# Minibinder design against a Nonlabens PIN domain-containing protein

The target is a PIN domain-containing protein from Nonlabens.

Target sequence: MKYFLDTNILVDLVTMRAPFGKVAAQLFETAKKEKWELFSSAISITTTHYILSKSLDNRSATEVIGKILDLLTIVPADSSILRRAVSHPISDYEDAVQFECAASLKGVDGFITRNKKDFKHASIPVFAPEEVLF

Starting binder sequence: SEERRERIKRILQLYVFLASFNESDNPELRAALEELREEIDSDEVSLEKVRELADEYPGQKNIHLILSAVYVARRESQ

Computed backbone of the complex, before any changes:
Amino acid sequence: MKYFLDTNILVDLVTMRAPFGKVAAQLFETAKKEKWELFSSAISITTTHYILSKSLDNRSATEVIGKILDLLTIVPADSSILRRAVSHPISDYEDAVQFECAASLKGVDGFITRNKKDFKHASIPVFAPEEVLF
Amino acid sequence: SEERRERIKRILQLYVFLASFNESDNPELRAALEELREEIDSDEVSLEKVRELADEYPGQKNIHLILSAVYVARRESQ
Repeated sequence: MKYFLDTNILVDLVTMRAPFGKVAAQLFETAKKEKWELFSSAISITTTHYILSKSLDNRSATEVIGKILDLLTIVPADSSILRRAVSHPISDYEDAVQFECAASLKGVDGFITRNKKDFKHASIPVFAPEEVLF
Repeated sequence: SEERRERIKRILQLYVFLASFNESDNPELRAALEELREEIDSDEVSLEKVRELADEYPGQKNIHLILSAVYVARRESQ
């Protein structure tokens, strides 16, 4: 299974805010057990670092990012992905870029987000994290 | 304060998750981390227990991350 994770899934993991933090942790544990490949974007990584830096010093936040990068494969966003996002029907540009990154993966099985309605023009299956876990 | 206690809890939960994920080859350490996870979830974790664990496993980088997070959280609460 190949799943692309929305930024909010990573933020849920690092903030550990109930109830979302436990669900995000279960997703990563299940992916390890079932040998799923998890993907995300550079935007998700820099946003996650910003959130961590509010709770940790900058060096500690960066060390956590290094460990998170061991759990994921990052799909690069080149000029063609960014240009396709300009014309994508998804209204939020950052969401459109993430979706175009996911769509660029060969054999991607789904896009995981807590906000399925924000991704209504899905050429890829869109799941809430609970839908692949339970 | 209650806000500070909740923040420390979240940081500890994160670092215990990361340690459990990366240190699975040591069953004694895994068991200690799982016990610590349960103590965090029930608000029964003590700083002394975390420090003792770090002293027992001085070469385990993920336990040092746990101590660093507790230190930062305590400094910000003072």

All structures and binding effects described here are computed predictions, not measurements.

Trial 1. The binder replacements R7M, I11K, F21K and E76K rank lower than the template (the best design so far, here the starting sequence). The variant has no reliable predicted placement. In the binder's first helix, Ile11 had rested on target Leu56, and Phe21 against target Phe28, Glu29, Lys32 and Leu71. Lysines plausibly suit these largely nonpolar surfaces poorly, though the effects of the four replacements cannot be separated.

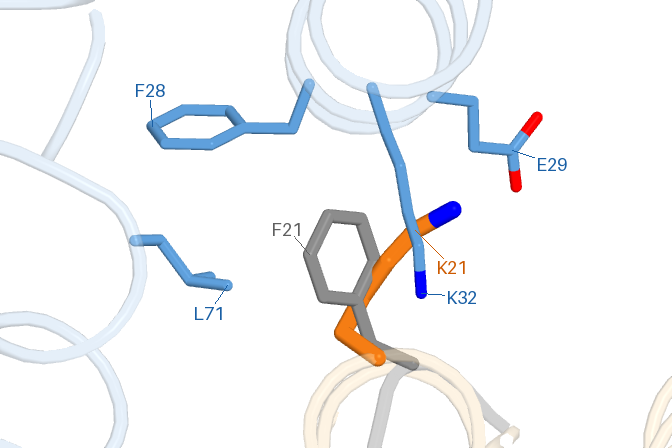
F21K beside target Phe28, Glu29, Lys32 and Leu71, with the old side chain gray, the new one orange and target residues blue. Each close-up shows one of several predicted models, with close polar atoms joined by dashes; the text goes by what most predictions agree on, which may be fewer bonds.

Trial 2. R10L, L14Q, F17Y and D41K are together disfavored by the calculation. How this variant would dock is uncertain. In the template, binder Leu14 touches target Val14, while binder Phe17 lies against target Leu13, Met16, Ala25, Phe28 and Glu29. Glutamine and tyrosine bring polar groups to these mostly hydrophobic sites, which may be costly. Binder Arg10, which lies along the target at Thr15, Met16 and Arg17, is also lost.

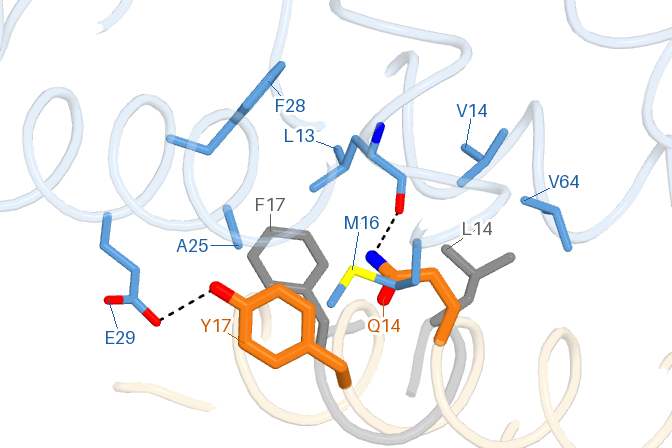
F17Y and L14Q with target Leu13, Val14, Met16, Ala25, Phe28 and Val64.

Trial 3. Combining R10L, F17Y, R37F and A69S gives a design that is inferior by the score. Again no dependable complex emerges. Phenylalanine cannot keep the salt bridge that Arg37, in the binder's second helix, makes with target Glu29, while binder Ala69 had no lasting contact to lose. R10L and F17Y recur from trial 2, which casts suspicion on them without isolating either.

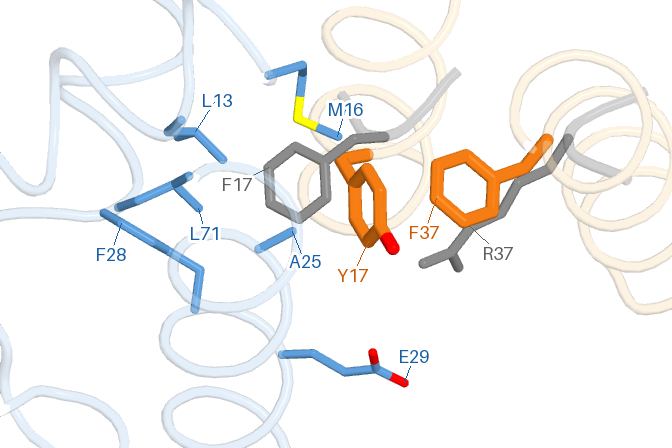
F17Y and R37F near target Leu13, Met16, Ala25, Phe28, Glu29 and Leu71.

Trial 4. With F17V and N62S, the ranking is about unchanged, and the template stays. Of the target residues that binder Phe17 touched, the smaller valine reaches only Ala25. Ser62, in the binder's fourth helix, gives up the asparagine's hydrogen bond to target Lys67. Binder Arg10 also leaves target Met16, and binder Phe21 stops packing against target Lys32. The contacts do not explain why these losses cost so little.

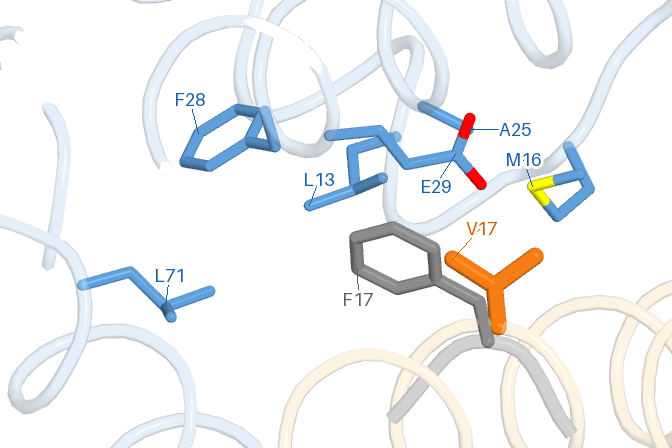
F17V facing target Leu13, Met16, Ala25, Phe28, Glu29 and Leu71.

Trial 5. The calculation disfavors the combination of I11Y, F17V and D41E. The binder's position on the target is left unresolved. Since F17V was tolerated in trial 4, the other replacements or their combination with it may be responsible. Tyrosine could be too bulky where binder Ile11 meets target Leu56, whereas D41E keeps the charge of a residue that only grazes target Lys22.

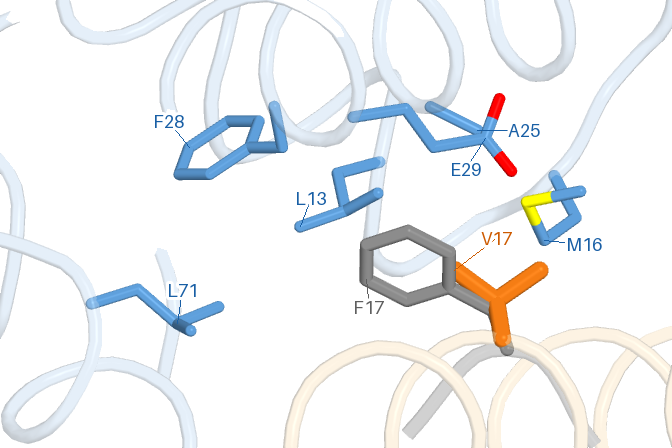
F17V among target Leu13, Met16, Ala25, Phe28, Glu29 and Leu71.

Trial 6. F21M with E56R ranks higher, and this design becomes the template. Binder Met21 keeps the phenylalanine's packing against target Phe28, Glu29, Lys32 and Leu71, along with the backbone hydrogen bond to Lys32. A flexible hydrophobic chain may fit this helical surface more easily than a rigid ring. Binder position 56, in the third helix, makes no lasting target contact before or after, but its charge reversal could still contribute.

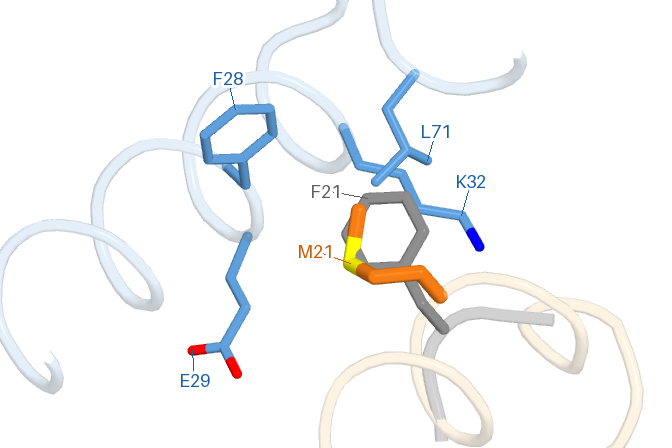
F21M against target Phe28, Glu29, Lys32 and Leu71.

Trial 7. A variant carrying Q13T, M21A and N62A is inferior by the score. Binder Ala21 retains the backbone hydrogen bond to target Lys32 and touches Leu71, but no longer packs against Phe28, Glu29 or Lys32, suggesting that this site needs a longer side chain. Binder Thr13 meets target Met16 as the glutamine did. Binder Ala62 loses touch with target Lys67, and a salt bridge between binder Asp41 and target Lys22 also goes.

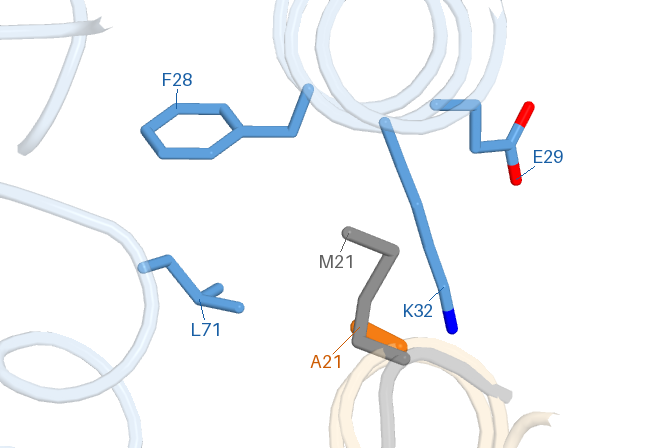
M21A with target Phe28, Glu29, Lys32 and Leu71.

Trial 8. R10E, Q13S, L18V and N62R together rank far lower. The prediction settles on no convincing arrangement. Binder Arg10 and Gln13 had covered target Met16, and binder Leu18 had packed against target Val64 and Lys67, so shortening all three may remove useful packing. Arginine at binder position 62 would also put a positive charge near target Lys67.

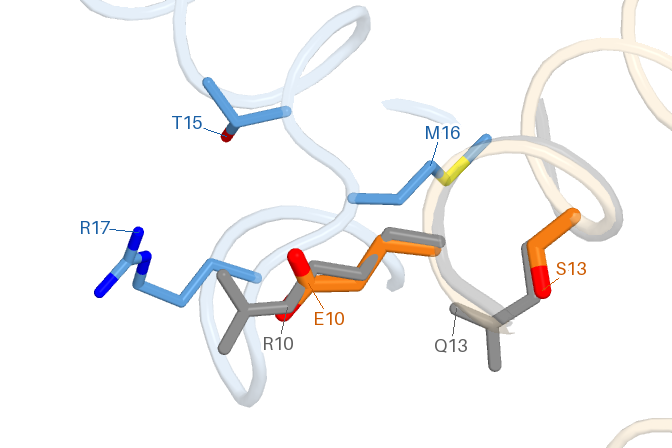
R10E and Q13S beside target Thr15, Met16 and Arg17.

Trial 9. The set R7E, K61S and N62A is favored by the calculation and is carried forward as the template. Binder Arg7 only brushed target Lys54 and Ser55, whereas Glu7 packs against Ser55 and hydrogen-bonds to it. Binder Ser61 gains a hydrogen bond to target Lys67 where the lysine had no lasting contact, and this time Ala62 packs against Lys67. Removing positive charge near target lysines plausibly helps at both 7 and 61. Elsewhere, binder Tyr15 picks up target Leu56 and Val64, and binder Leu65 reaches target Glu63. The Asp41 salt bridge is lost here too, so it appears dispensable.

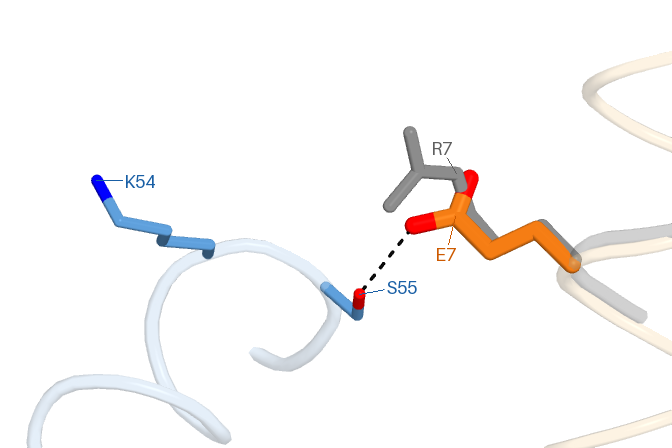
R7E next to target Lys54 and Ser55.

Trial 10. Introducing E7A, R10E, Y15Q and F17A makes the design far inferior by the score. No trustworthy binding geometry is predicted. The replacements take away the side chains that hydrogen-bonded to target Ser55 (binder Glu7) and to the backbone of target Thr15 (binder Arg10). They also remove the aromatic rings of binder Tyr15 and Phe17 from hydrophobic surfaces. The damage may well be cumulative.

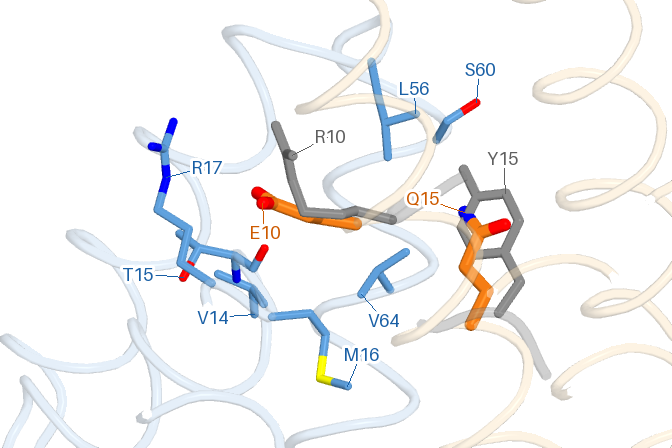
R10E and Y15Q near target Val14, Thr15, Met16, Arg17, Leu56 and Val64.

Trial 11. R10A, L14V and M21L are strongly disfavored as a group. The modelled complex is too uncertain to read. Alanine cannot match the reach of binder Arg10 along the target's Met16–Arg17 loop, and valine shortens binder Leu14 where it meets target Val14 and Met16. Leucine keeps binder position 21 hydrophobic, although its branched shape may fit differently from methionine. No one replacement can be blamed.

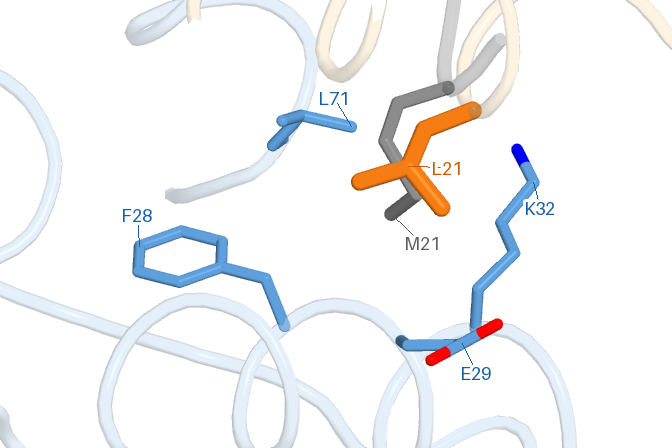
M21L beside target Phe28, Glu29, Lys32 and Leu71.

Trial 12. With I11L, S20T, N22E and I40V, the design is superior by the score and takes over as the template. Binder Asn22 scarcely reached target Lys67 and Asp70, but Glu22 forms a salt bridge with Lys67. Binder Thr20 makes a backbone hydrogen bond to target Lys32, which the serine only grazed, and Glu23 in the binder's adjoining loop adds another. Binder Leu11 keeps the contact with target Leu56, and Val40 stays clear of the target. The new polar links probably help, and the gain comes despite binder Tyr15 losing its packing.

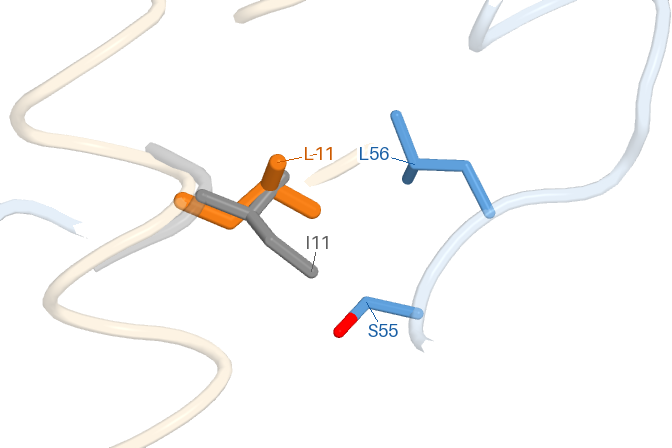
I11L with target Ser55 and Leu56.

Trial 13. I8V, T20S, E23A and V72K leave the ranking essentially level, so they are not adopted. Binder positions 20, 21 and 23 lose their backbone hydrogen bonds to target Lys32, and binder Glu7 loses its bond to target Ser55. Binder Ser24 now packs against Lys32, perhaps compensating, while Val8 makes no lasting contact and Lys72 only skims target Ser55. These hydrogen bonds therefore seem not to be essential.

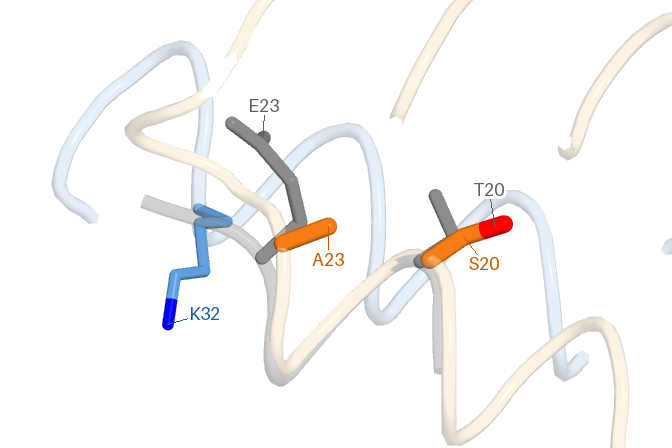
T20S and E23A near target Lys32.

Trial 14. The pair R10E and A62K ranks far lower. Binder Glu10 still touches target Met16 but loses Arg17, although an acid might seem a better neighbor for that arginine than Arg10 was. Packing by the long side chain may matter more here than charge. Binder Lys62 loses the alanine's contact with target Lys67, possibly through repulsion. The hydrogen bonds from binder Glu7 and Thr20 also disappear, and either replacement could account for the decline.

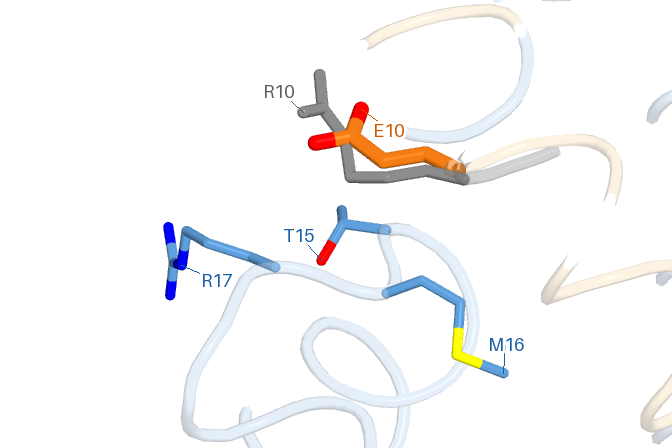
R10E alongside target Thr15, Met16 and Arg17.

Trial 15. The calculation heavily disfavors L14K, E22D, E23N and A62H taken together. It yields no credible docking. Lysine would place a charge where binder Leu14 packs against target Val14, a likely penalty. Aspartate may be too short to keep the salt bridge between binder Glu22 and target Lys67, and histidine may crowd that same lysine, which binder Ala62 touches.

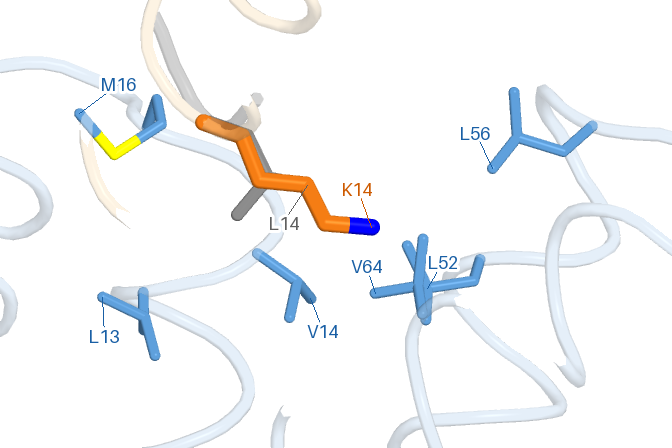
L14K, with the variant laid onto the earlier design's pose, near target Leu13, Val14, Met16, Leu52, Leu56 and Val64.

Trial 16. R10Y, L18W, M21R and S61E produce a design that is far inferior by the score. Its placement cannot be predicted with confidence. Tryptophan may overfill the space binder Leu18 occupies against target Val64 and Lys67, while arginine at binder position 21 would bring a charge against target Phe28 and Leu71, near Lys32. Binder Arg10 and Ser61, the hydrogen-bond partner of Lys67, are replaced too, so the cause remains open.

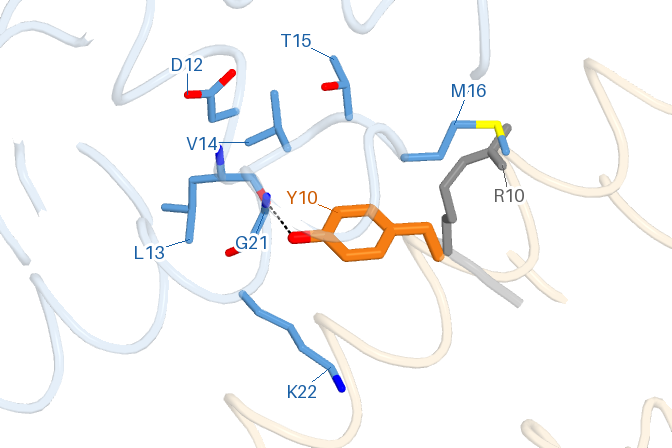
R10Y near target Asp12, Leu13, Val14, Thr15, Met16 and Lys22.

The best design overall is that of trial 12, which carries R7E, I11L, S20T, F21M, N22E, I40V, E56R, K61S and N62A. It ranks far higher than the starting design, and its interface is confidently predicted.

Final binder sequence: SEERREEIKRLLQLYVFLATMEESDNPELRAALEELREEVDSDEVSLEKVRELADRYPGQSAIHLILSAVYVARRESQ

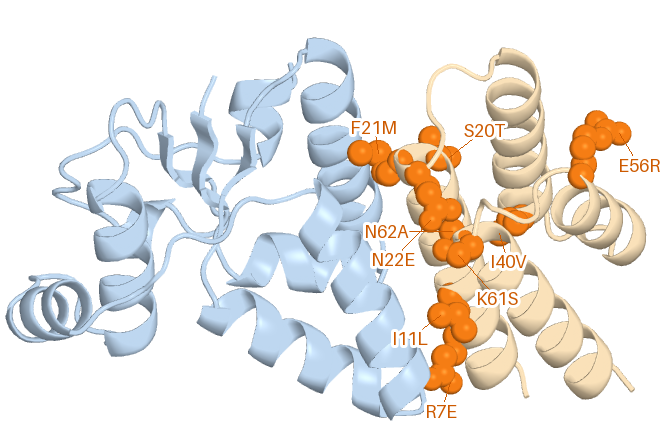
The whole final complex, with the target pale blue, the binder pale orange and side chains that differ from the start as orange spheres.

The predictions favor a hydrophobic face on the binder's first helix: Leu11 on target Leu56, Leu14 on Val14, Leu18 on Val64 and Lys67, and Phe17 and Met21 on the patch around Phe28 and Leu71. Binder position 21 does best with a long, flexible, nonpolar side chain, while 17 tolerates valine in one combination. Arginine is preferred at binder position 10 despite nearby target Arg17, since every variant replacing it ranks lower, though always alongside other changes.

Around this face, the favored binder has Glu7 at target Ser55, Arg37 paired with target Glu29, and an acid at 22 with small residues at 61 and 62 around target Lys67. The predictions argue against charged side chains at binder positions 11, 14 and 21, large or basic ones at 62, and trimming several packing residues at once. Because every trial combines replacements, these preferences remain inferences.